Scientist: The surface this nanobody covers combines strands, the side of a helical stretch and nearby loops. It belongs to a DUF4286 domain-containing protein from unclassified Prevotella.

The target sequence is: MILLNTSFHLDSVLRDEFLSWINDVYKPAISSSGNFSDFLFARILEEVGQGVDAYCFQCRSASESDAKDWRDNAGVKLMSSFARRFPERVVYFTTLMEIL

The starting nanobody, numbered sequentially along its chain, is: QVQLQQSGGGLVQAGGSLRLSCAASGRTIFVPAIGWFRQAPGKEREFVGGIDKITGSTTYADSVRGRFTISRDDAKATVYLQMNSLKPEDTAVYYCATGRSSDYIDDPSLQTIWGQGTQVTVSS

Modelled complex:
């Protein structure tokens, strides 16, 4: 079982706009691919910097190759649109993991 | 809010050396990596090399590997491109840039903040 984790760090002033984008764009896009299940969106409580909010979005895939394929194709396009929407004061990190 | 200010560059003879600087200002927690790109007249912008600001890991395009070195000074929030053994084909406008993740440091279309550009001219 594969876990795809994306962590976001953002200026707290962008919170509402970011949460709207997550709900209106990101969640629909990744859930409609059919490659993932068991979605989790959470706020990271550990402080990462003054005035910085942190979140993670997780989902599961039965296939490492399908997860990599999505990340490297549809996922790149999605994150490209994210970068155009939030060109400053947000960063993200994506990690593929195997659930043991 | 993040700005990248470049310095260095100029005219140098083939075989010479130059050092370019890229100083970040503003909230540098939102600068996950710095990539160097160049654009020669009539050519598309190409990746030269980059550094992940968290891990310190560097990568280089094949055309410059062994001749160019990226380093940093965290106290000054500055990244350097040391260019040695310069060739006429290194003549270009050089840019530093950053995006929203280090994952795509070598893709110019995913960088969201660019320095102003610095001309490097290598005469034969």
């Amino acid at each position: 079982m594969i876990l795809l984790n994306t962590s976001f760090h953002l200026d707290s002033v962008l919170r509402d706009e970011f949460l709207s984008w997550i709900n209106d764009v990101y969640k629909p896009a990744i859930s409609s691919s059919g490659n993932f299940s068991d979605f989790l969106f959470a706020r990271i409580l550990e402080e990462v910097g003054q005035g910085v909010d942190a979140y993670c979005f997780q989902c599961r895939s039965a296939s490492e190759s399908d997860a990599k394929d999505w990340r490297d194709n549809a996922g790149v396009k999605l994150m490209s649109s994210f970068a155009r929407r939030f060109p400053e004061r947000v960063v993200y990190f994506t990690t593929l993991m195997e659930i043991l | 809010q993040v700005q990248l200010q470049q310095s260095g560059g100029g005219l140098v003879q083939a075989g010479g050396s130059l050092r370019l600087s890229c100083a970040a200002s503003g909230r540098t927690i939102f600068v996950p990596a710095i990539g160097w790109f160049r654009q020669a007249p009539g050519k598309e912008r190409e990746f030269v090399g980059g550094i992940d600001k968290i891990t310190g890991s560097t990568t280089y395009a094949d055309s410059v590997r062994g001749r160019f070195t990226i380093s940093r000074d965290d106290a000054k929030a500055t990244v350097y491109l040391q260019m040695n053994s310069l060739k006429p084909e290194d003549t270009a406008v050089y840019y530093c840039a950053t995006g929203r993740s280090s994952d795509y440091i070598d893709d110019p279309s995913l960088q969201t903040i660019w320095g102003q550009g610095t001309q490097v001219t290598v005469s034969s």

How do they meet?

Colleague: The binder's CDR1 lies against the strands and loops, while CDR3 runs beside target Tyr92 and reaches the helical region. Every structure here is predicted, and every verdict on binding is computed from those models rather than measured.

Scientist: The first round is L110A. What does shortening that CDR3 residue do?

Colleague: Binder Leu110 rests against target Ser80, in a helix. The alanine variant is a poorer predicted binder. Ala110 makes no lasting contact, and other contacts shift, with binder Arg27 losing its hydrogen bond to the backbone of target Gln50. Alanine is probably too short to reach the helix.

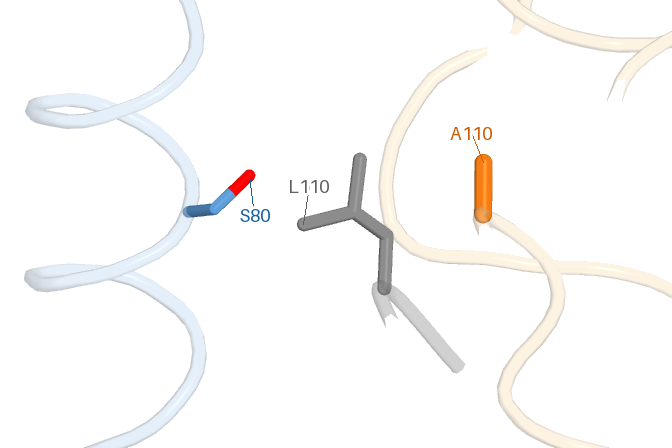
L110A beside target Ser80, with the old side chain gray, the new one orange and target residues blue. Dashes in these pictures mark polar contacts in a single prediction; a bond that most other predictions lack is treated as absent in the text.

Scientist: What about L110D at the same spot?

Colleague: This puts a negative charge where leucine meets target Ser80. Predicted binding is greatly reduced, and the binder can no longer be placed reliably. A carboxylate may be costly to strip of water here.

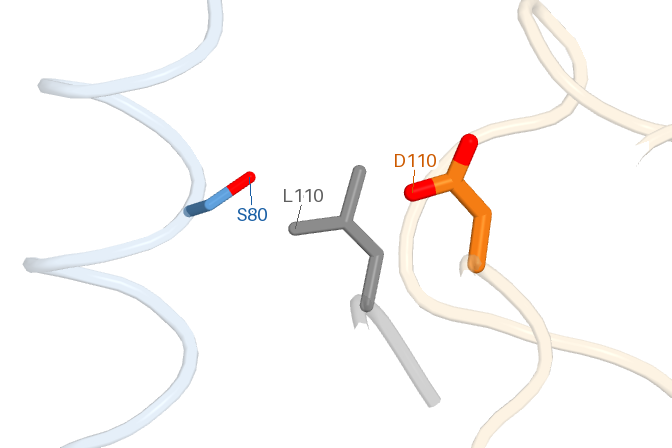
L110D, shown with target Ser80.

Scientist: In CDR1, how does F30Q fare?

Colleague: Binder Phe30 sits among target Leu10, Asp11, Arg89, Val90 and Val91. Glutamine is strongly disfavored by the calculation, with no dependable bound arrangement. A flexible amide is probably a poor replacement for a ring on this partly hydrophobic patch.

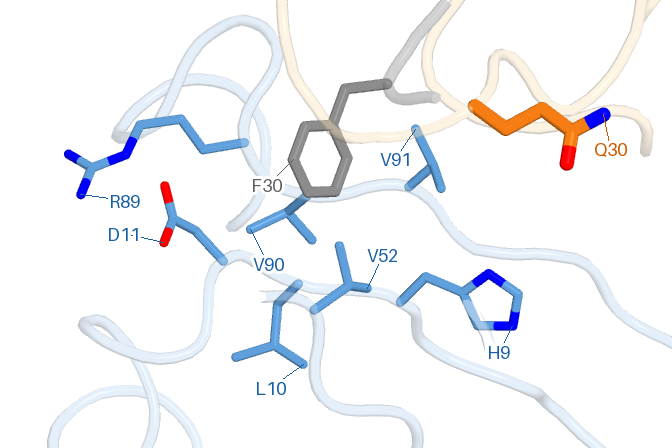
F30Q among target Leu10, Asp11, Arg89, Val90 and Val91.

Scientist: And L110M, still on the starting design?

Colleague: The leucine against target Ser80 becomes a longer, unbranched chain. Predicted binding is improved, and this becomes the current lead. Met110 only grazes target Val76 and Ser80, so the contacts don't explain the gain. Its flexibility may help it fit beside the helix.

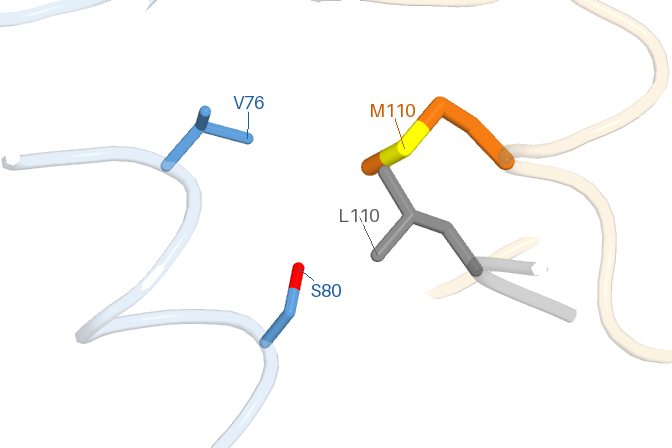
L110M near target Val76 and Ser80.

Scientist: With Met110 carried forward, what does F30Q do?

Colleague: Binder Phe30 now touches target Leu10, Val52 and the stretch from Glu88 to Val91. The variant again underperforms badly in silico and has no trustworthy placement. The ring seems to matter in both backgrounds.

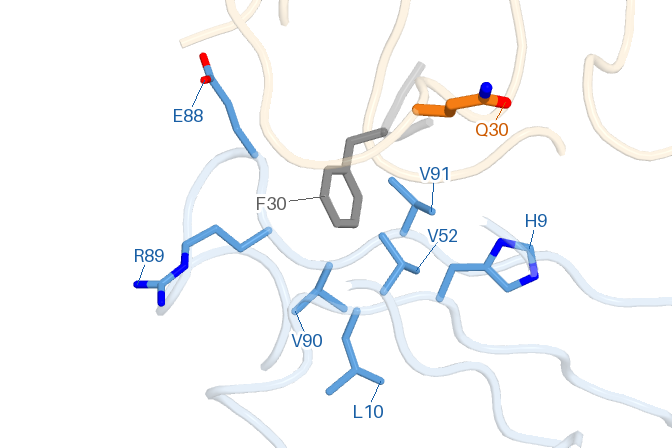
F30Q with target Leu10, Val52 and Glu88 through Val91.

Scientist: What happens with I113V in CDR3?

Colleague: Binder Ile113 leans on Glu88 in a target loop. Valine is disfavored by the calculation. One carbon smaller, it hardly reaches Glu88, which suggests that the lost packing is useful.

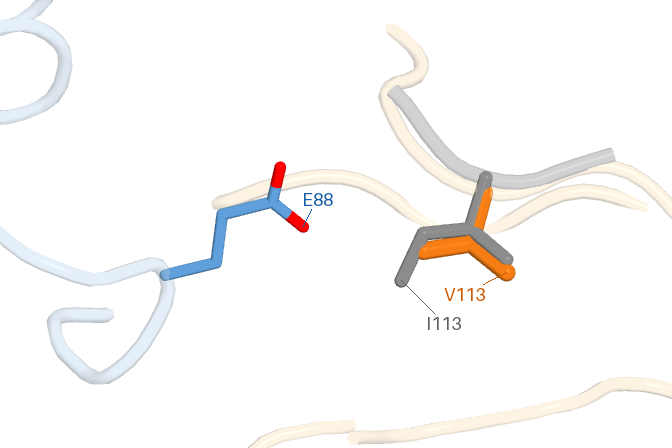
I113V next to target Glu88.

Scientist: How about the substitution S101I?

Colleague: Binder Ser101, in CDR3, lies against target Tyr92 and hydrogen-bonds to its backbone. The isoleucine variant is a far poorer predicted binder, without a well-defined complex. Removing the hydroxyl probably leaves a backbone group unpartnered, and the added bulk may crowd the strand.

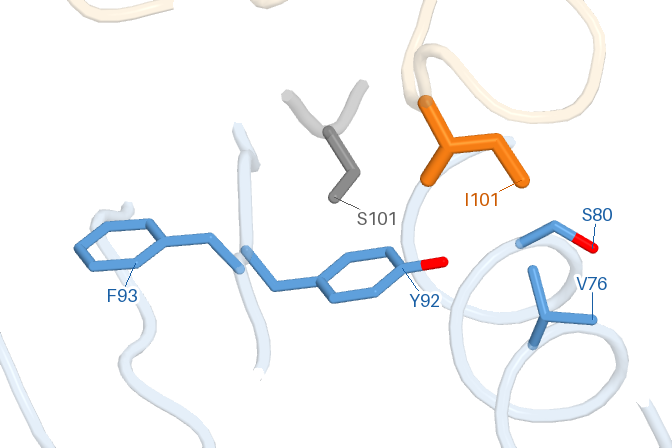
S101I with target Val76, Ser80, Tyr92 and Phe93.

Scientist: Next door, R100G removes a whole side chain. What follows?

Colleague: In the current lead, Arg100 touches target Ala83 and Arg84, bringing two positive charges close, and its backbone hydrogen-bonds to that of target Tyr92. Predicted binding is sharply reduced, and the binder's position becomes uncertain. Glycine removes the like charge, but it also gives up packing and may make this backbone too mobile.

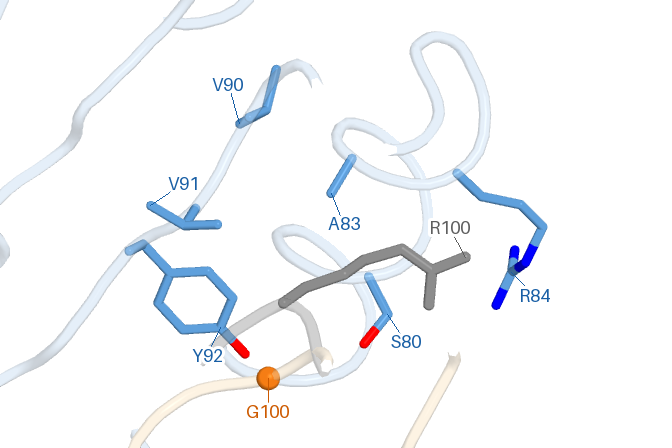
R100G laid onto the earlier design's pose, with target Ala83, Arg84 and Tyr92.

Scientist: What does the calculation make of S101N?

Colleague: An amide replaces the serine hydroxyl bonded to the backbone of target Tyr92. It is heavily disfavored, and no convincing complex emerges. Polarity alone appears insufficient, perhaps because asparagine holds its polar atoms farther out.

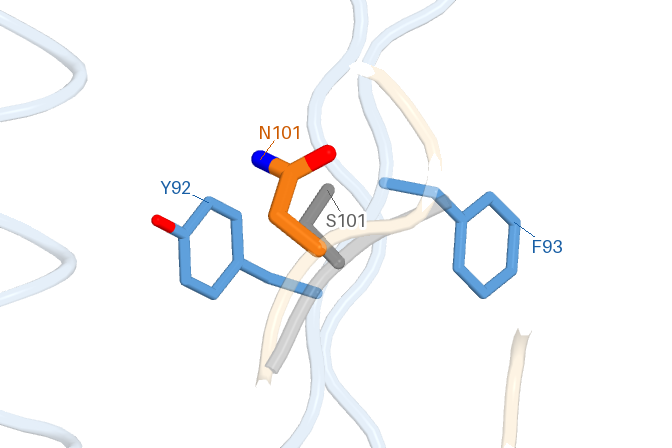
S101N beside target Tyr92 and Phe93.

Scientist: Back in CDR1, what about F30T?

Colleague: The ring against target Leu10, Val52 and Val91 gives way to a small, branched side chain. The variant underperforms by a wide margin in silico, and its placement is unresolved. Threonine probably cannot span the patch that phenylalanine covers.

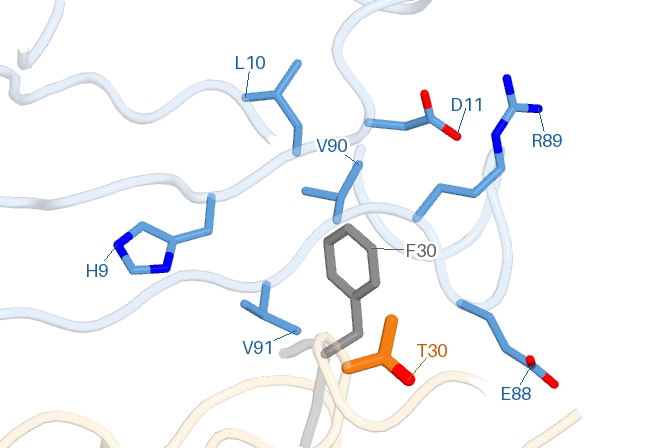
F30T with target Leu10, Asp11 and Glu88 through Val91.

Scientist: And Y104G in CDR3?

Colleague: Binder Tyr104 rests on target Val76 and hydrogen-bonds to target Asp72 and the backbone of Arg71. Predicted binding is greatly reduced. Gly104 has no persistent contact, although binder Pro32 picks up one with target Phe93. Ring packing, hydrogen bonds and loop stiffness all change together, so this round cannot say which matters most.

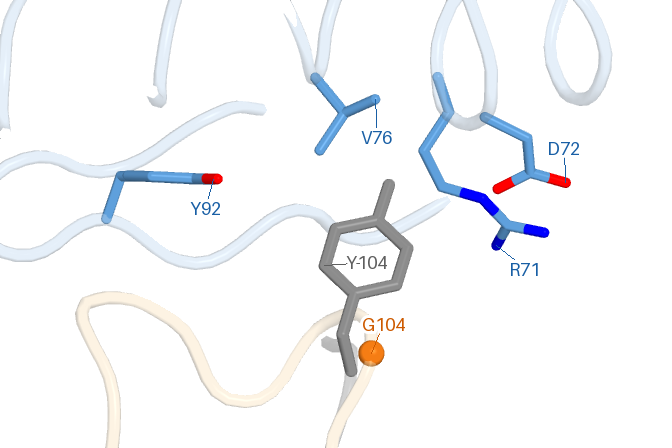
Y104G with target Arg71, Asp72, Val76 and Tyr92.

Scientist: How does M110V compare with the current lead?

Colleague: Binder Met110 only brushes target Val76 and Ser80. The valine variant is a much poorer predicted binder, with no reliable placement. Such light contacts don't account for that. Since alanine and aspartate also lose ground, the loop may need a longer nonpolar side chain here.

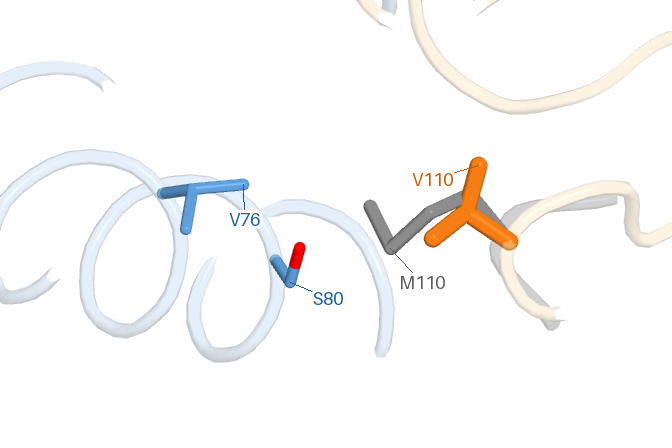
M110V near target Val76 and Ser80.

Scientist: What does S102D do in the same loop?

Colleague: Binder Ser102 makes glancing contact with target Tyr92 and Phe93. Aspartate is strongly disfavored by the calculation, leaving the bound geometry in doubt. There may be too little room or water beside the strand for a charged group.

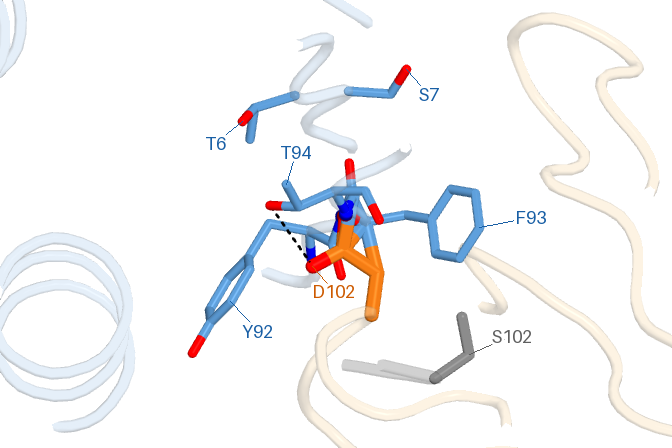
S102D with target Thr6, Ser7, Tyr92, Phe93 and Thr94.

Scientist: F30L swaps one hydrophobic side chain for another. How does that round go?

Colleague: Binder Phe30 covers target Leu10, Val52 and Glu88 through Val91. With leucine, predicted binding is steeply reduced, and the complex cannot be modelled with any assurance. Taken with glutamine and threonine, this suggests that the patch needs the breadth and flatness of an aromatic ring, and that being nonpolar is not enough.

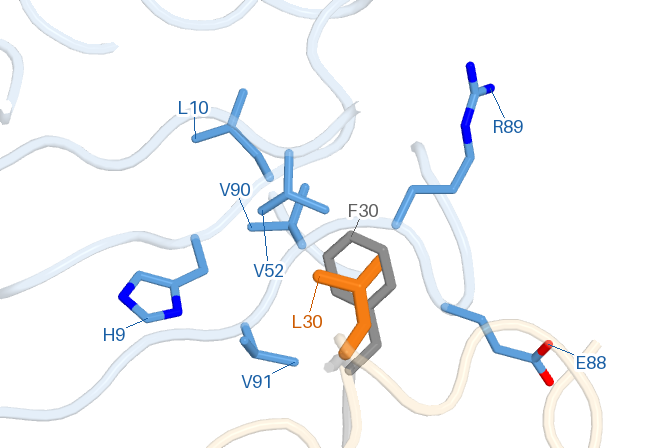
F30L with target Leu10, Val52 and Glu88 through Val91.

Scientist: And the substitution S101T?

Colleague: It adds a methyl group to the serine that touches target Tyr92 and bonds to its backbone. This variant outperforms the current lead in silico and replaces it, keeping Met110. Thr101 retains both the hydrogen bond and the packing. Unlike isoleucine or asparagine, it has a hydroxyl at serine's reach, and its branch may steady an extended backbone.

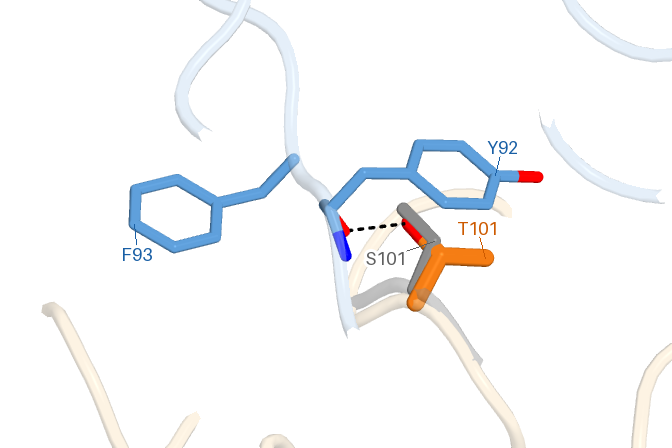
S101T beside target Tyr92 and Phe93.

Scientist: With Thr101 and Met110 in place, what comes of D103V?

Colleague: Binder Asp103, farther along CDR3, lies against target Phe93 and Thr94 and hydrogen-bonds to both the side chain and the backbone of Thr94. Valine is strongly disfavored by the calculation, and where the binder sits is no longer clear. Its side chain can make neither hydrogen bond, so the loop probably loses an attachment to the strand.

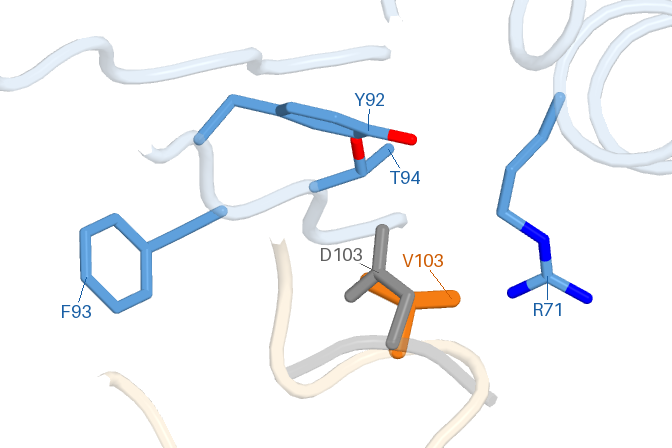
D103V with target Arg71, Tyr92, Phe93 and Thr94.

Scientist: What does the substitution R100Q do?

Colleague: Binder Arg100 still touches target Ala83 and the like-charged Arg84, with its backbone paired to target Tyr92. The glutamine variant is a far better predicted binder and becomes the current lead. Gln100 keeps the Ala83 contact and the backbone pairing, while its amide hydrogen-bonds to the backbones of target Ala83, Phe86 and Val90. Relief of charge repulsion probably helps. But glycine removes the charge too and fares badly, so a side chain that occupies the site and partners those backbone groups seems important as well.

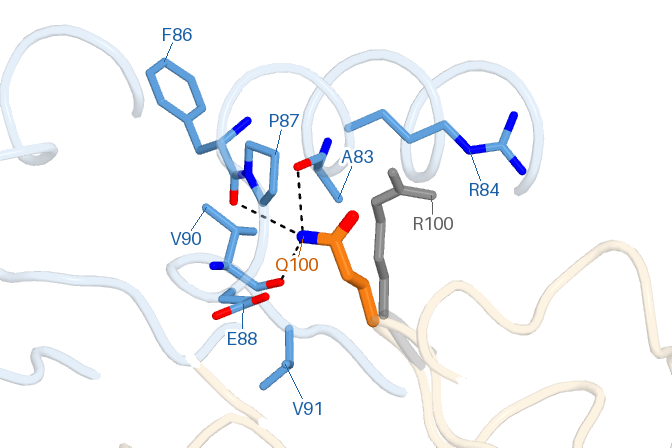
R100Q with target Ala83, Arg84, Phe86 and Val90.

Scientist: Carrying Gln100, Thr101 and Met110 forward, how does F30Y fare?

Colleague: It adds a hydroxyl to the ring lying on target Leu10, Val52 and Glu88 through Val91. Predicted binding is essentially unchanged, so the current lead keeps Phe30. Tyr30 preserves those contacts and adds hydrogen bonds to target Asp11, both side chain and backbone, and to the backbone of target Arg89. The new bonds may only repay the cost of taking those polar groups out of water, leaving the ring to do the work.

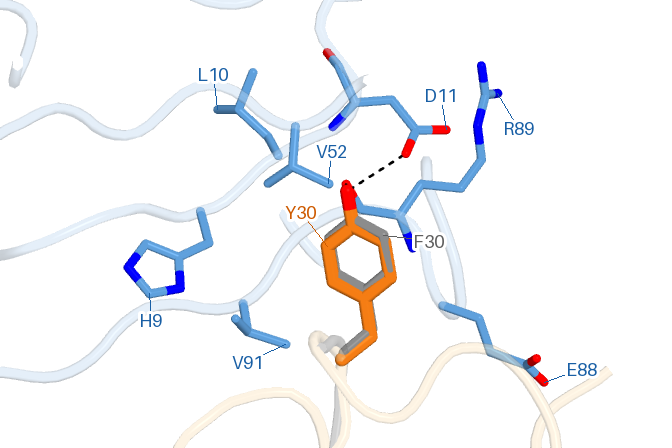
F30Y with target Leu10, Asp11, Val52, Arg89 and Val91.

Scientist: And the opposite exchange in CDR3, Y104F?

Colleague: Binder Tyr104 touches target Asp72 and Val76, with hydrogen bonds to Asp72 and the backbone of Arg71. The variant performs about equally in silico, and the current lead stays. Phe104 lacks those hydrogen bonds but rests against target Arg71, Asp72 and Val76, while binder Met110 settles onto Val76. Set beside the large loss with glycine, this suggests that the ring matters more than its hydroxyl.

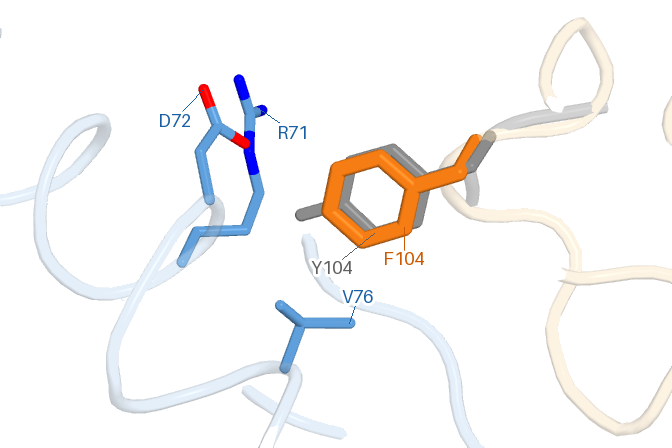
Y104F with target Arg71, Asp72 and Val76.

Scientist: Which design comes out best overall?

Colleague: The one carrying R100Q+S101T+L110M, all in CDR3. It is a far better predicted binder than the starting nanobody, and its interface is modelled with confidence.

Its sequence is: QVQLQQSGGGLVQAGGSLRLSCAASGRTIFVPAIGWFRQAPGKEREFVGGIDKITGSTTYADSVRGRFTISRDDAKATVYLQMNSLKPEDTAVYYCATGQTSDYIDDPSMQTIWGQGTQVTVSS

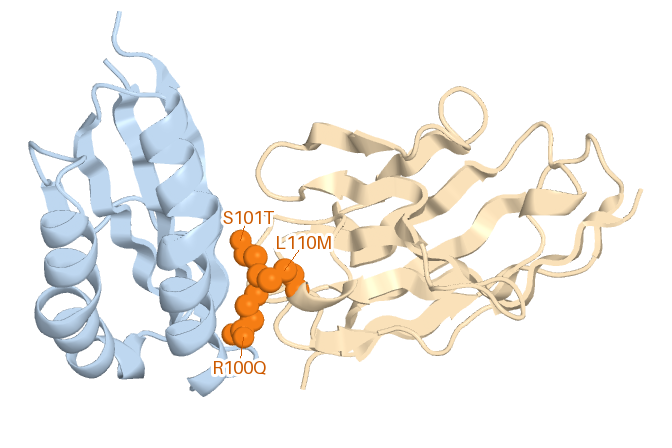
The whole final complex, with the target pale blue, the binder pale orange and the side chains of R100Q+S101T+L110M as orange spheres.

Scientist: So what does this target want from a binder?

Colleague: The predictions favor two aromatic anchors: binder position 30 on the patch around target Leu10, Val52 and Val91, and position 104 against target Asp72 and Val76. Phenylalanine and tyrosine serve about equally at both.

Along the strand from target Val90 to Thr94, they favor polar side chains that reach the target's backbone. That means a neutral glutamine at binder position 100, a short hydroxyl-bearing residue at 101, preferably threonine, and aspartate at 103. Elsewhere in CDR3 they prefer serine to aspartate at 102, methionine to leucine at 110, and isoleucine to valine at 113.

They argue against replacing either ring with a nonaromatic residue, putting glycine at 100 or a positive charge beside target Arg84, losing the hydrogen bonds at 101 or 103, and placing a short or acidic side chain at 110.